# Mutating a nanobody against adenosylmethionine decarboxylase

The target was adenosylmethionine decarboxylase, a polyamine biosynthesis enzyme, from a PVC group bacterium (possibly just one domain of it). The site lay mainly across two helices and their neighbouring loops. All structures and outcomes here were computed, and none was measured.

Target sequence: MKKLLCTLLFISLCSGGLFATDHEEEYQFYGRHFIASYYDCDHAALTDLKQLEDAMNRAVAVCGAQNLKSSKYIFEPDALTMVILLSESHASIHTYPEKNACFVDLFTCGTNCSSEAFDKVLRDYLKPQKVSADLIERQ

Starting nanobody: QVQLQESGGGLVQAGGSLRLSCAASGSDSRFFAAGWYRQAPGKQRELVAVIWDDGIFLADSVKGRFTISRDNAKNTVYLQMDSLRPEDTAVYYCNAVPEDDLTPLYWGQGTQVTVSS

The two are predicted to dock like this:
């Protein structure tokens, strides 16, 4: 159970009681948090909300995380805040159309997601001229 | 609706090669993205490679040795594994995300790769 961040593997991956498995398999308290600021993005890409949401969904899909559901809010006319819930945590974006910029983050548990693939999908869509990014390990 | 079937695993000596295949079948089995993961005994499952329309990702531990590719006509993704090492021993799983609905994530049942010294 406590598959909170341990992910489903619990019952399906079967680390039952007597397995006495290493901590690392069942309930490792560990995550990686990719955070980035994208600057000088293509304005049309940043403000076409349907295509932007599609780009976020594509970025999550290629990083290997399971998409559960999302929530969004639109500050009129075209600024987006969106969060995607993943079985392993979340991804989010906050746009600032008047600055042609946005903040994104991808937080995942374990080692099965690629923030590099997530970032590449978003860069290919947003065409930022500058990106400031960090990958933070959390325990 | 979509079923993934891995094949190509087996026993191989260190330095050898294997090619894994993951074929998608079922209604609307075209995929936007597909990936290979592996899990060695006692370890967490880890990402090995991902391929999508415009790019690929390879884990650092396999760069230069593994190649991922796809055949869209057959809805199949491949993992070519060269210069195999005992550390590559694991069950290899594929997954895929459908082309027209990016929410579901399908998994295969896995294929064993064993690399002997």
């Amino acid at each position: 159970m406590k598959k909170l961040l341990c992910t489903l593997l619990f019952i399906s991956l079967c680390s039952g009681g007597l397995f006495a498995t290493d901590h690392e398999e069942e309930y490792q308290f560990y995550g990686r948090h990719f955070i980035a600021s994208y600057y000088d993005c293509d304005h049309a890409a940043l403000t076409d909300l349907k295509q932007l949401e599609d780009a976020m969904n594509r970025a999550v899909a290629v990083c290997g995380a399971q998409n559960l559901k999302s929530s969004k809010y639109i500050f009129e006319p075209d600024a987006l805040t969106m969060v995607i819930l993943l079985s392993e945590s979340h991804a989010s974006i906050h746009t600032y159309p008047e600055k042609n910029a946005c903040f994104v983050d991808l937080f995942t548990c374990g080692t099965n997601c690629s923030s590099e693939a997530f970032d590449k999908v978003l860069r290919d869509y947003l065409k930022p001229q500058k990106v400031s990014a960090d990958l933070i390990e959390r325990q | 609706q979509v079923q993934l079937q891995e094949s190509g695993g087996g026993l191989v000596q260190a330095g050898g090669s294997l090619r894994l295949s993951c074929a998608a079948s079922g209604s609307d089995s075209r995929f936007f993205a597909a990936g290979w993961y592996r899990q060695a005994p006692g370890k967490q499952r880890e990402l090995v490679a991902v391929i999508w329309d415009d790019g690929i990702f390879l884990a650092d531990s396999v760069k230069g040795r593994f190649t991922i590719s796809r055949d869209n006509a057959k809805n199949t993704v491949y993992l070519q594994m060269d210069s195999l090492r005992p550390e590559d021993t694991a069950v290899y799983y594929c997954n895929a995300v459908p082309e027209d609905d990016l929410t579901p994530l399908y998994w295969g049942q896995g294929t064993q790769v064993t690399v002997s010294s």

Numbering is sequential along each chain, not Kabat or IMGT. One target helix supplied Asn57, Arg58, Ala61 and Val62, followed by a loop from Gly64 to Asn67. Another loop, Thr111 to Ser114, led into the helix bearing Glu116, Ala117, Lys120 and Val121.

All mutations were on the nanobody. Each candidate was built on and compared with the baseline, the best design so far, initially the starting sequence.

## Phe32Asn/Phe57Leu

Phe32 in CDR1 packed on the target's Arg58, Ala61 and Val62, and Phe57 in CDR2 on its Ser114 and Glu116. With both replaced, predicted binding fell far below the baseline. No reliable pose emerged. Polar asparagine may have suited the greasy Ala61/Val62 surface poorly, though neither mutation was tested alone.

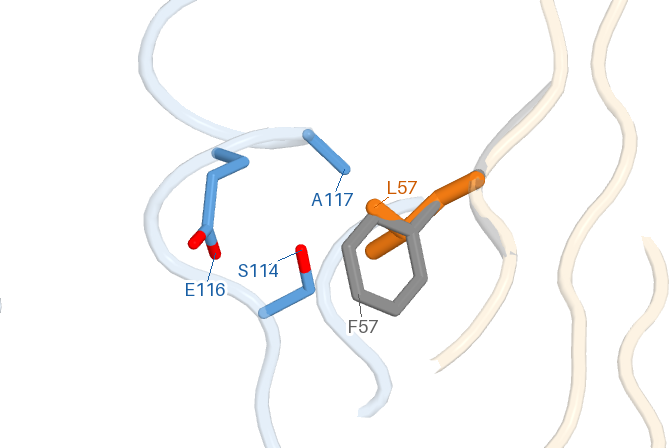
Phe57Leu overlaid on the baseline pose near target Ser114, Glu116 and Ala117, with the old side chain gray, the new one orange and target residues blue. Here and below, any dashes link polar atoms that lie close in one sampled model; a bond that most other predictions lack is treated as absent in the text.

## Phe32Trp/Ala33Phe/Trp52Ile

Beside Phe32, Ala33 only grazed the target's Val62, while Trp52 in CDR2 covered its Val62, Ala117, Lys120 and Val121. This candidate was predicted to underperform the baseline badly. It could not be placed confidently, perhaps because CDR1 was crowded and isoleucine could not span both helices.

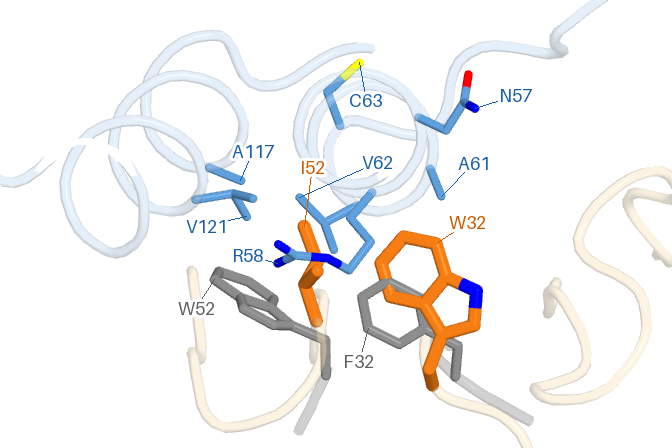
Trp52Ile and Phe32Trp overlaid on the baseline pose near target Arg58, Val62, Ala117 and Val121.

## Val50Asp/Phe57Tyr/Thr103Asn

Val50 in CDR2 rested on target Val62, Phe57 lay on Ser114 and Glu116, and Thr103 in CDR3 brushed Asn67. The model pointed to a probable large impairment, with no dependable pose. Burying a carboxylate against valine is costly, making Val50Asp a plausible culprit.

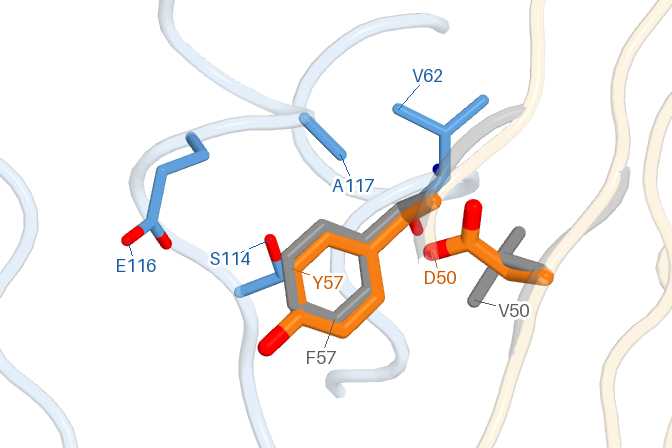
Phe57Tyr and Val50Asp overlaid on the baseline pose near target Val62, Ser114 and Glu116.

## Phe32His/Phe57Tyr/Leu105Thr

These mutations altered both interface phenylalanines and CDR3's Leu105, which packed on target Gln66. The prediction was a much worse binder. All three added polarity, but without a trustworthy pose, contacts could not explain the loss.

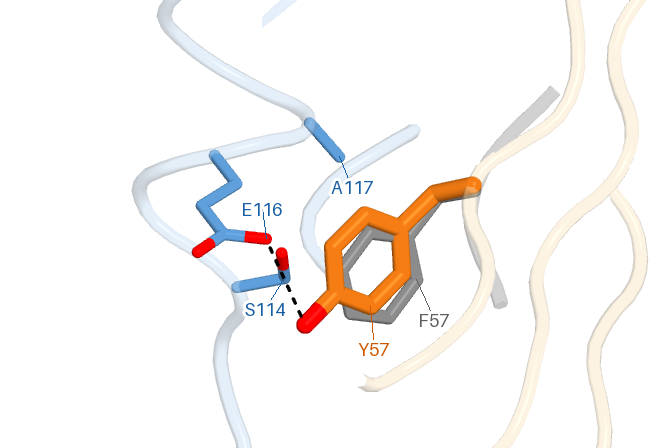
Phe57Tyr with target Ser114, Glu116 and Ala117.

## Ala33Val/Phe57Tyr

Ala33 had hardly reached target Val62, and Phe57 sat against Ser114 and Glu116. In the model, this pair seemed to disfavor complex formation. Val33 packed on the target's Ala61 and Val62, and Tyr57 added Ala117 to the old contacts, so the extra packing left the decline unexplained.

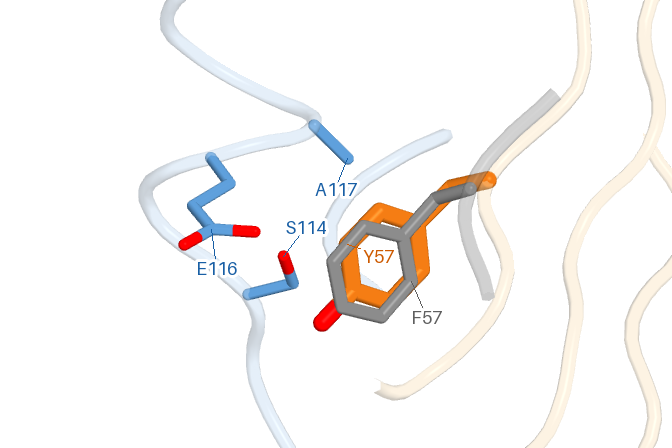
Phe57Tyr beside target Ser114, Glu116 and Ala117.

## Trp52Tyr/Val97Pro/Thr103Asn

Trp52 bridged the target helices, Val97 in CDR3 packed on target Ala61, and Thr103 skimmed Asn67. This candidate was predicted to grip far worse. The pose shifted, with Tyr52 touching the target's Arg58 and Val121 and hydrogen-bonding to Asp124, but leaving Val62, Ala117 and Lys120. Pro97 nearly lost Ala61, while Asn103 bonded to the Asn67 backbone. The new hydrogen bonds apparently did not repay the lost packing.

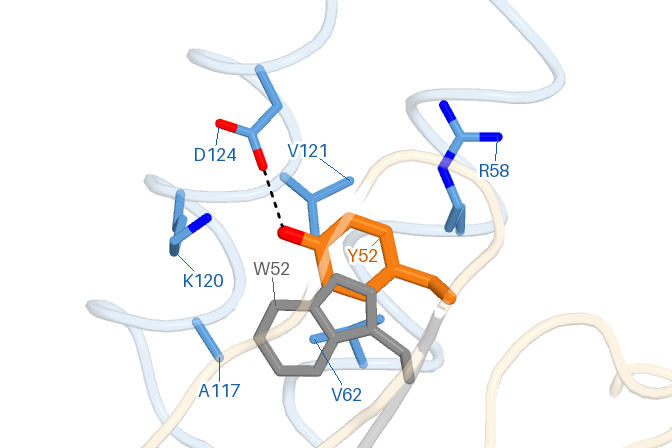
Trp52Tyr among target Arg58, Val62, Ala117, Lys120, Val121 and Asp124.

## Trp52Tyr/Val97Thr/Leu102Arg

Along with Trp52 and Val97, this changed Leu102 in CDR3, which packed on the target's Asn57 and Arg58. Predicted binding went down. In a shifted pose, Tyr52 kept target Val62 and bonded to Asp124 but lost Ala117 and Lys120. Thr97 held Ala61, and Arg102 traded its packing for a salt bridge to the target's Asp54. Again, polar gains seemed a poor exchange for tryptophan's coverage.

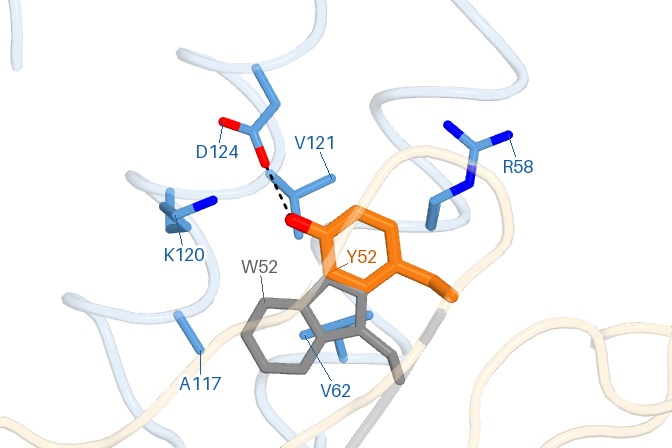
Trp52Tyr with target Arg58, Val62, Ala117, Lys120, Val121 and Asp124.

## Trp52Val/Leu105Ile

Trp52 had touched both target helices, and Leu105 had touched Gln66. The candidate underperformed the baseline by a wide predicted margin. Val52 reached only target Val62, Ile105 moved onto Ala61 and Gly64, and the shifted pose put the nanobody's Asp53 near the like-charged target Asp124. Valine was probably too short to bridge the helices.

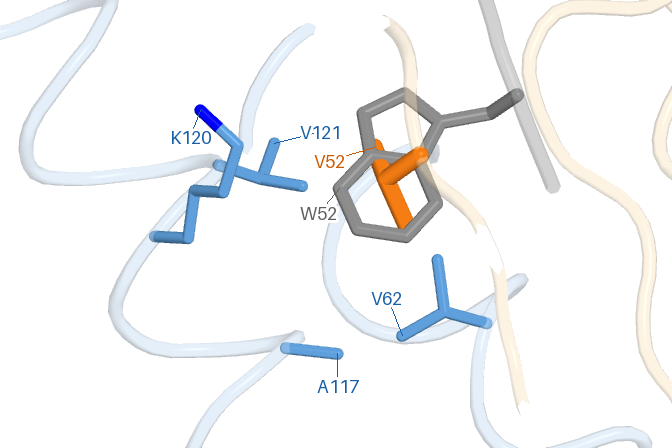
Trp52Val with target Val62, Ala117, Lys120 and Val121.

## Phe32Met/Phe57Tyr/Leu102Met

Phe32 and Leu102 shared the target helix around Arg58, while Phe57 lay by Ser114. The computed verdict was a probable large impairment. Met32 kept only target Arg58, Met102 kept only Asn57, and Tyr57 swapped Ser114 for Ala117. The flexible methionines may have packed less snugly.

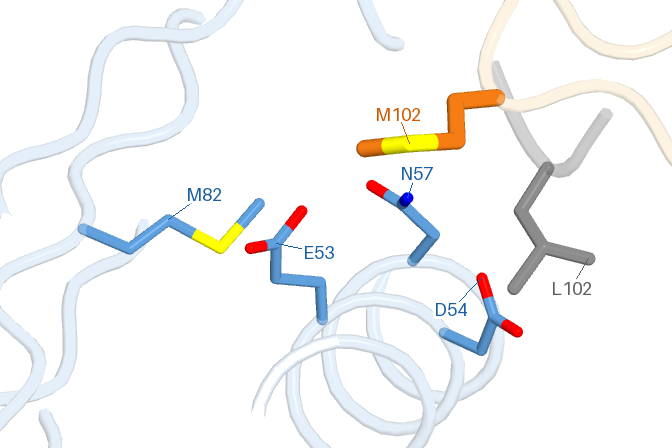
Leu102Met near target Glu53, Asp54, Asn57 and Met82, with the baseline overlaid on the new pose.

## Trp52Leu/Phe57His/Leu105Met

The old residues covered the target's Val62/Val121 patch, Ser114/Glu116 and Gln66, respectively. The model indicated a far worse binder and gave no credible pose. Losing the broad indole ring was a likely contributor.

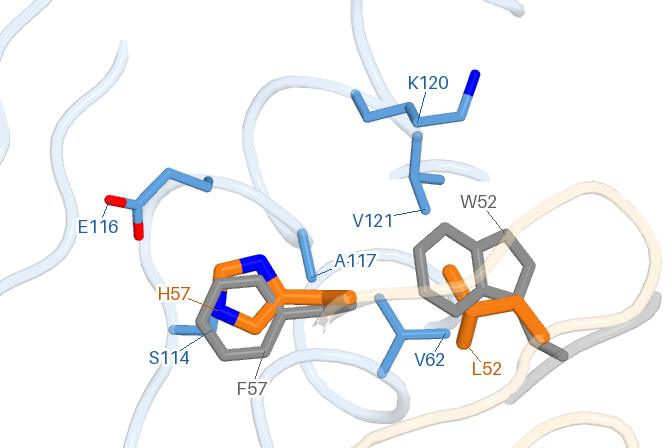
Trp52Leu and Phe57His overlaid on the baseline pose near target Val62, Glu116, Ala117 and Val121.

## Phe57Leu/Leu102Phe/Leu105Tyr

Phe57 had contacted target Ser114 and Glu116, Leu102 Asn57 and Arg58, and Leu105 Gln66. Together the mutations were predicted to strongly disfavor complex formation. Phe102 added target Ala61, Tyr105 moved to Gly64, and Leu57 lay on Glu116 and Ala117. Both Leu57 and framework Leu47 were off target Ser114, but the contacts did not clearly explain so large a drop.

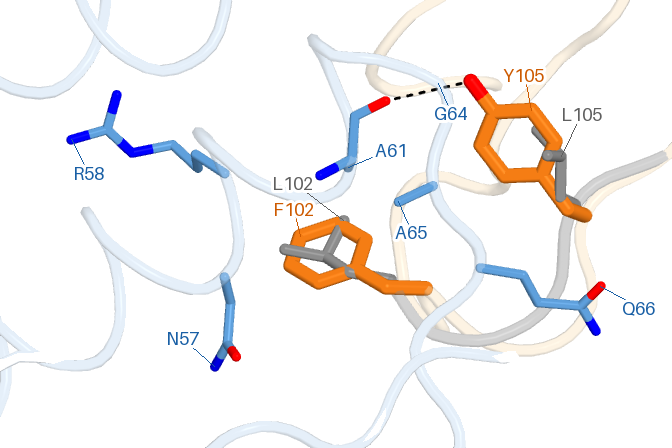
Leu102Phe and Leu105Tyr near target Asn57, Arg58, Ala61, Gly64 and Gln66, with the baseline overlaid on the new pose.

## Val97Arg/Leu102Gln/Leu105Tyr

These three CDR3 residues had packed on target Ala61, Asn57/Arg58 and Gln66, respectively. The modelled grip was much worse. The pose moved, with Arg97 bonding to the target backbone at Ala61 and Val62, and Tyr105 at Ala65. Gln102 left the helix and merely brushed Gln66, a loss that may have outweighed those bonds.

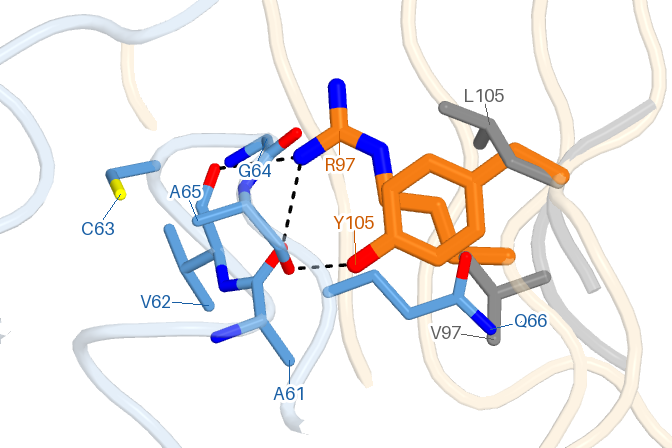
Leu105Tyr and Val97Arg along target Ala61 to Gln66, with the baseline overlaid on the new pose.

## Val50Tyr/Phe57Thr

Val50 had sat on target Val62, and Phe57 on Ser114 and Glu116. Predicted binding dropped steeply, and no convincing pose was found. Tyrosine may have been too bulky for the space over Val62.

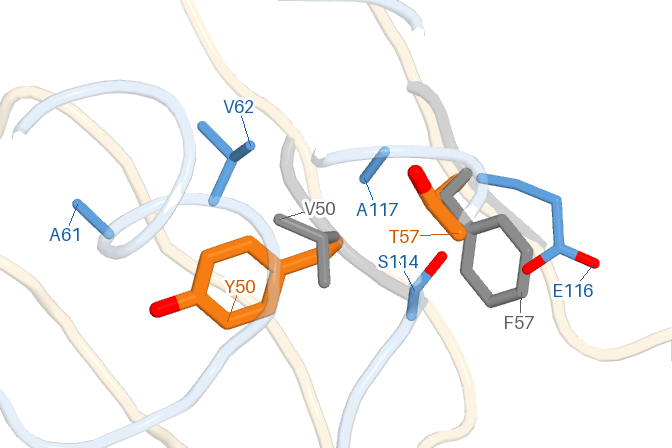
Phe57Thr and Val50Tyr overlaid on the baseline pose near target Val62, Ser114 and Glu116.

## Phe32Leu/Leu105Arg

Phe32 had covered target Arg58, Ala61 and Val62, and Leu105 had leaned on Gln66. This candidate was predicted to outperform the baseline and replaced it.

Leu32 retained the target's Arg58 and Val62. Arg105 packed on Gly64 and hydrogen-bonded to the Ala61 and Ala65 backbone, plausibly because a helix's end exposes carbonyls that suit a positive donor. Framework Tyr37, Gln44 and Leu47 gained bonds to the target backbone, while Val97 loosened from Ala61. The two mutations shared the credit.

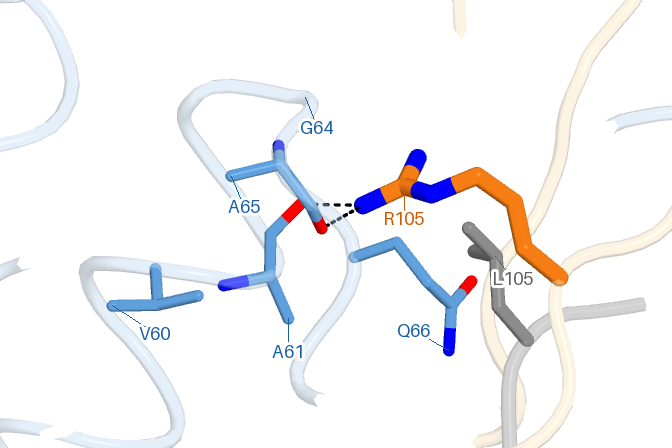
Leu105Arg with target Val60, Ala61, Gly64, Ala65 and Gln66.

## Asp54Gly/Ile56Thr/Pro104Arg

The nanobody's Asp54 sat near target Asp124, its Ile56 grazed Lys120, and Pro104 had no steady contact. The model showed a probable improvement, and all three were carried forward.

Gly54 only skimmed target Lys120 and Asp124, and neither Thr56 nor Arg104 made lasting contact. Relief of charge repulsion was the simplest explanation, though it was not isolated. Elsewhere, Tyr37 bonded to the target's Gly64 backbone and Thr103 packed on Asn67.

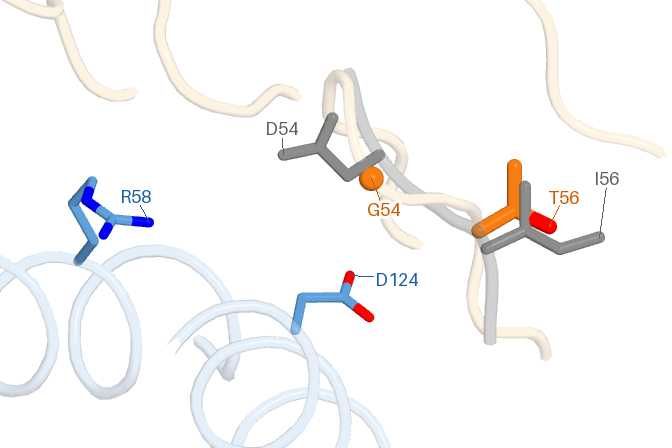
Asp54Gly and Ile56Thr with target Arg58 and Asp124.

## Phe57Thr/Val97Tyr

Phe57 still packed on target Ser114 and Glu116, while Val97 now hardly met Ala61. The prediction was a worse binder. Thr57 hydrogen-bonded to target Ser114, and Tyr97 packed on Ala61 and bonded to the Ala65 backbone. However, Arg105 switched its Ala61 bond to Gly64 and Thr103 lost Asn67, so the tyrosine may have crowded its CDR3 neighbours.

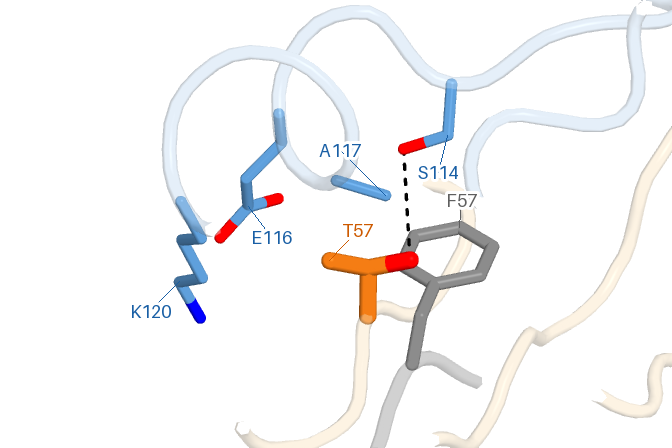
Phe57Thr with target Ser114, Glu116, Ala117 and Lys120.

## Ala34Met/Phe57Ala/Arg105Lys

Ala34 had no steady contact, Phe57 lay on target Ser114 and Glu116, and Arg105 bonded to the Ala61 and Ala65 backbone. Relative to the baseline, these mutations were predicted to favor complex formation, and they were kept.

Met34 stayed off the target. Ala57 packed on the target's Glu116 and Ala117, and Lys105 bonded to the Gly64 and Ala65 backbone while packing on Gln66. Tyr37 lost its backbone bonds, but Val50 packed on target Val62 and Thr56's backbone bonded to Lys120. Alanine may have let CDR2 settle closer, although its contribution was not separated.

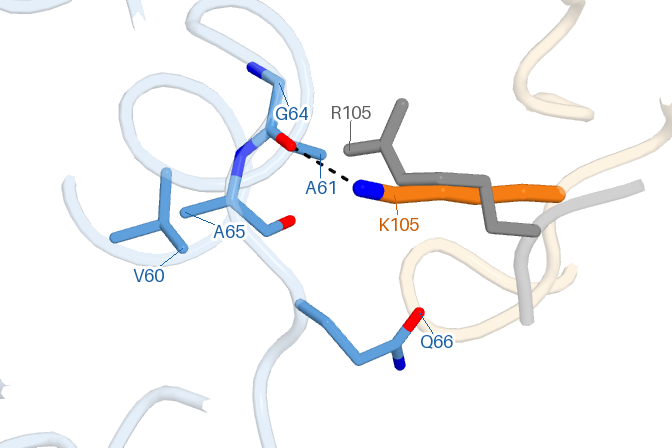
Arg105Lys with target Val60, Ala61, Gly64, Ala65 and Gln66.

## The resulting design

That last candidate was the best overall, with a confidently modelled interface and far better predicted binding than the start. It carried Phe32Leu/Ala34Met/Asp54Gly/Ile56Thr/Phe57Ala/Pro104Arg/Leu105Lys.

Final nanobody: QVQLQESGGGLVQAGGSLRLSCAASGSDSRFLAMGWYRQAPGKQRELVAVIWDGGTALADSVKGRFTISRDNAKNTVYLQMDSLRPEDTAVYYCNAVPEDDLTRKYWGQGTQVTVSS

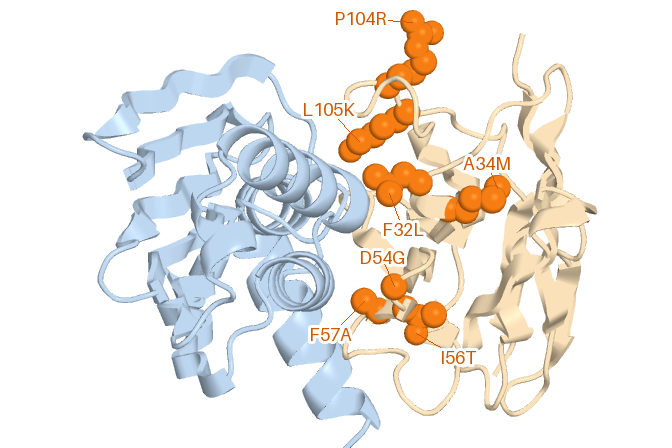
The whole final complex, with the target pale blue, the nanobody pale orange and mutated side chains as orange spheres.

## What the target wants

The predictions favored hydrophobic cover around target Val62: Trp52 spanning both helices, compact Val50 and Ala33, and Leu32, with Leu102 on the target's Asn57 and Arg58. At nanobody position 105, they favored lysine or arginine donating hydrogen bonds to the backbone around target Ala65. Position 57 needed no ring, since alanine served against target Glu116 and Ala117. The framework contributed too, with Leu47 along target Thr111 to Ser114 and Lys63 salt-bridging to Glu116.

The predictions argued against shrinking Trp52, putting charge or bulk at nanobody position 50, replacing Val97 or Leu102, and placing acidic residues near target Asp124. Extra hydrogen bonds generally did not rescue candidates that gave up central packing. Because mutations always came in groups, each of these preferences remains an inference.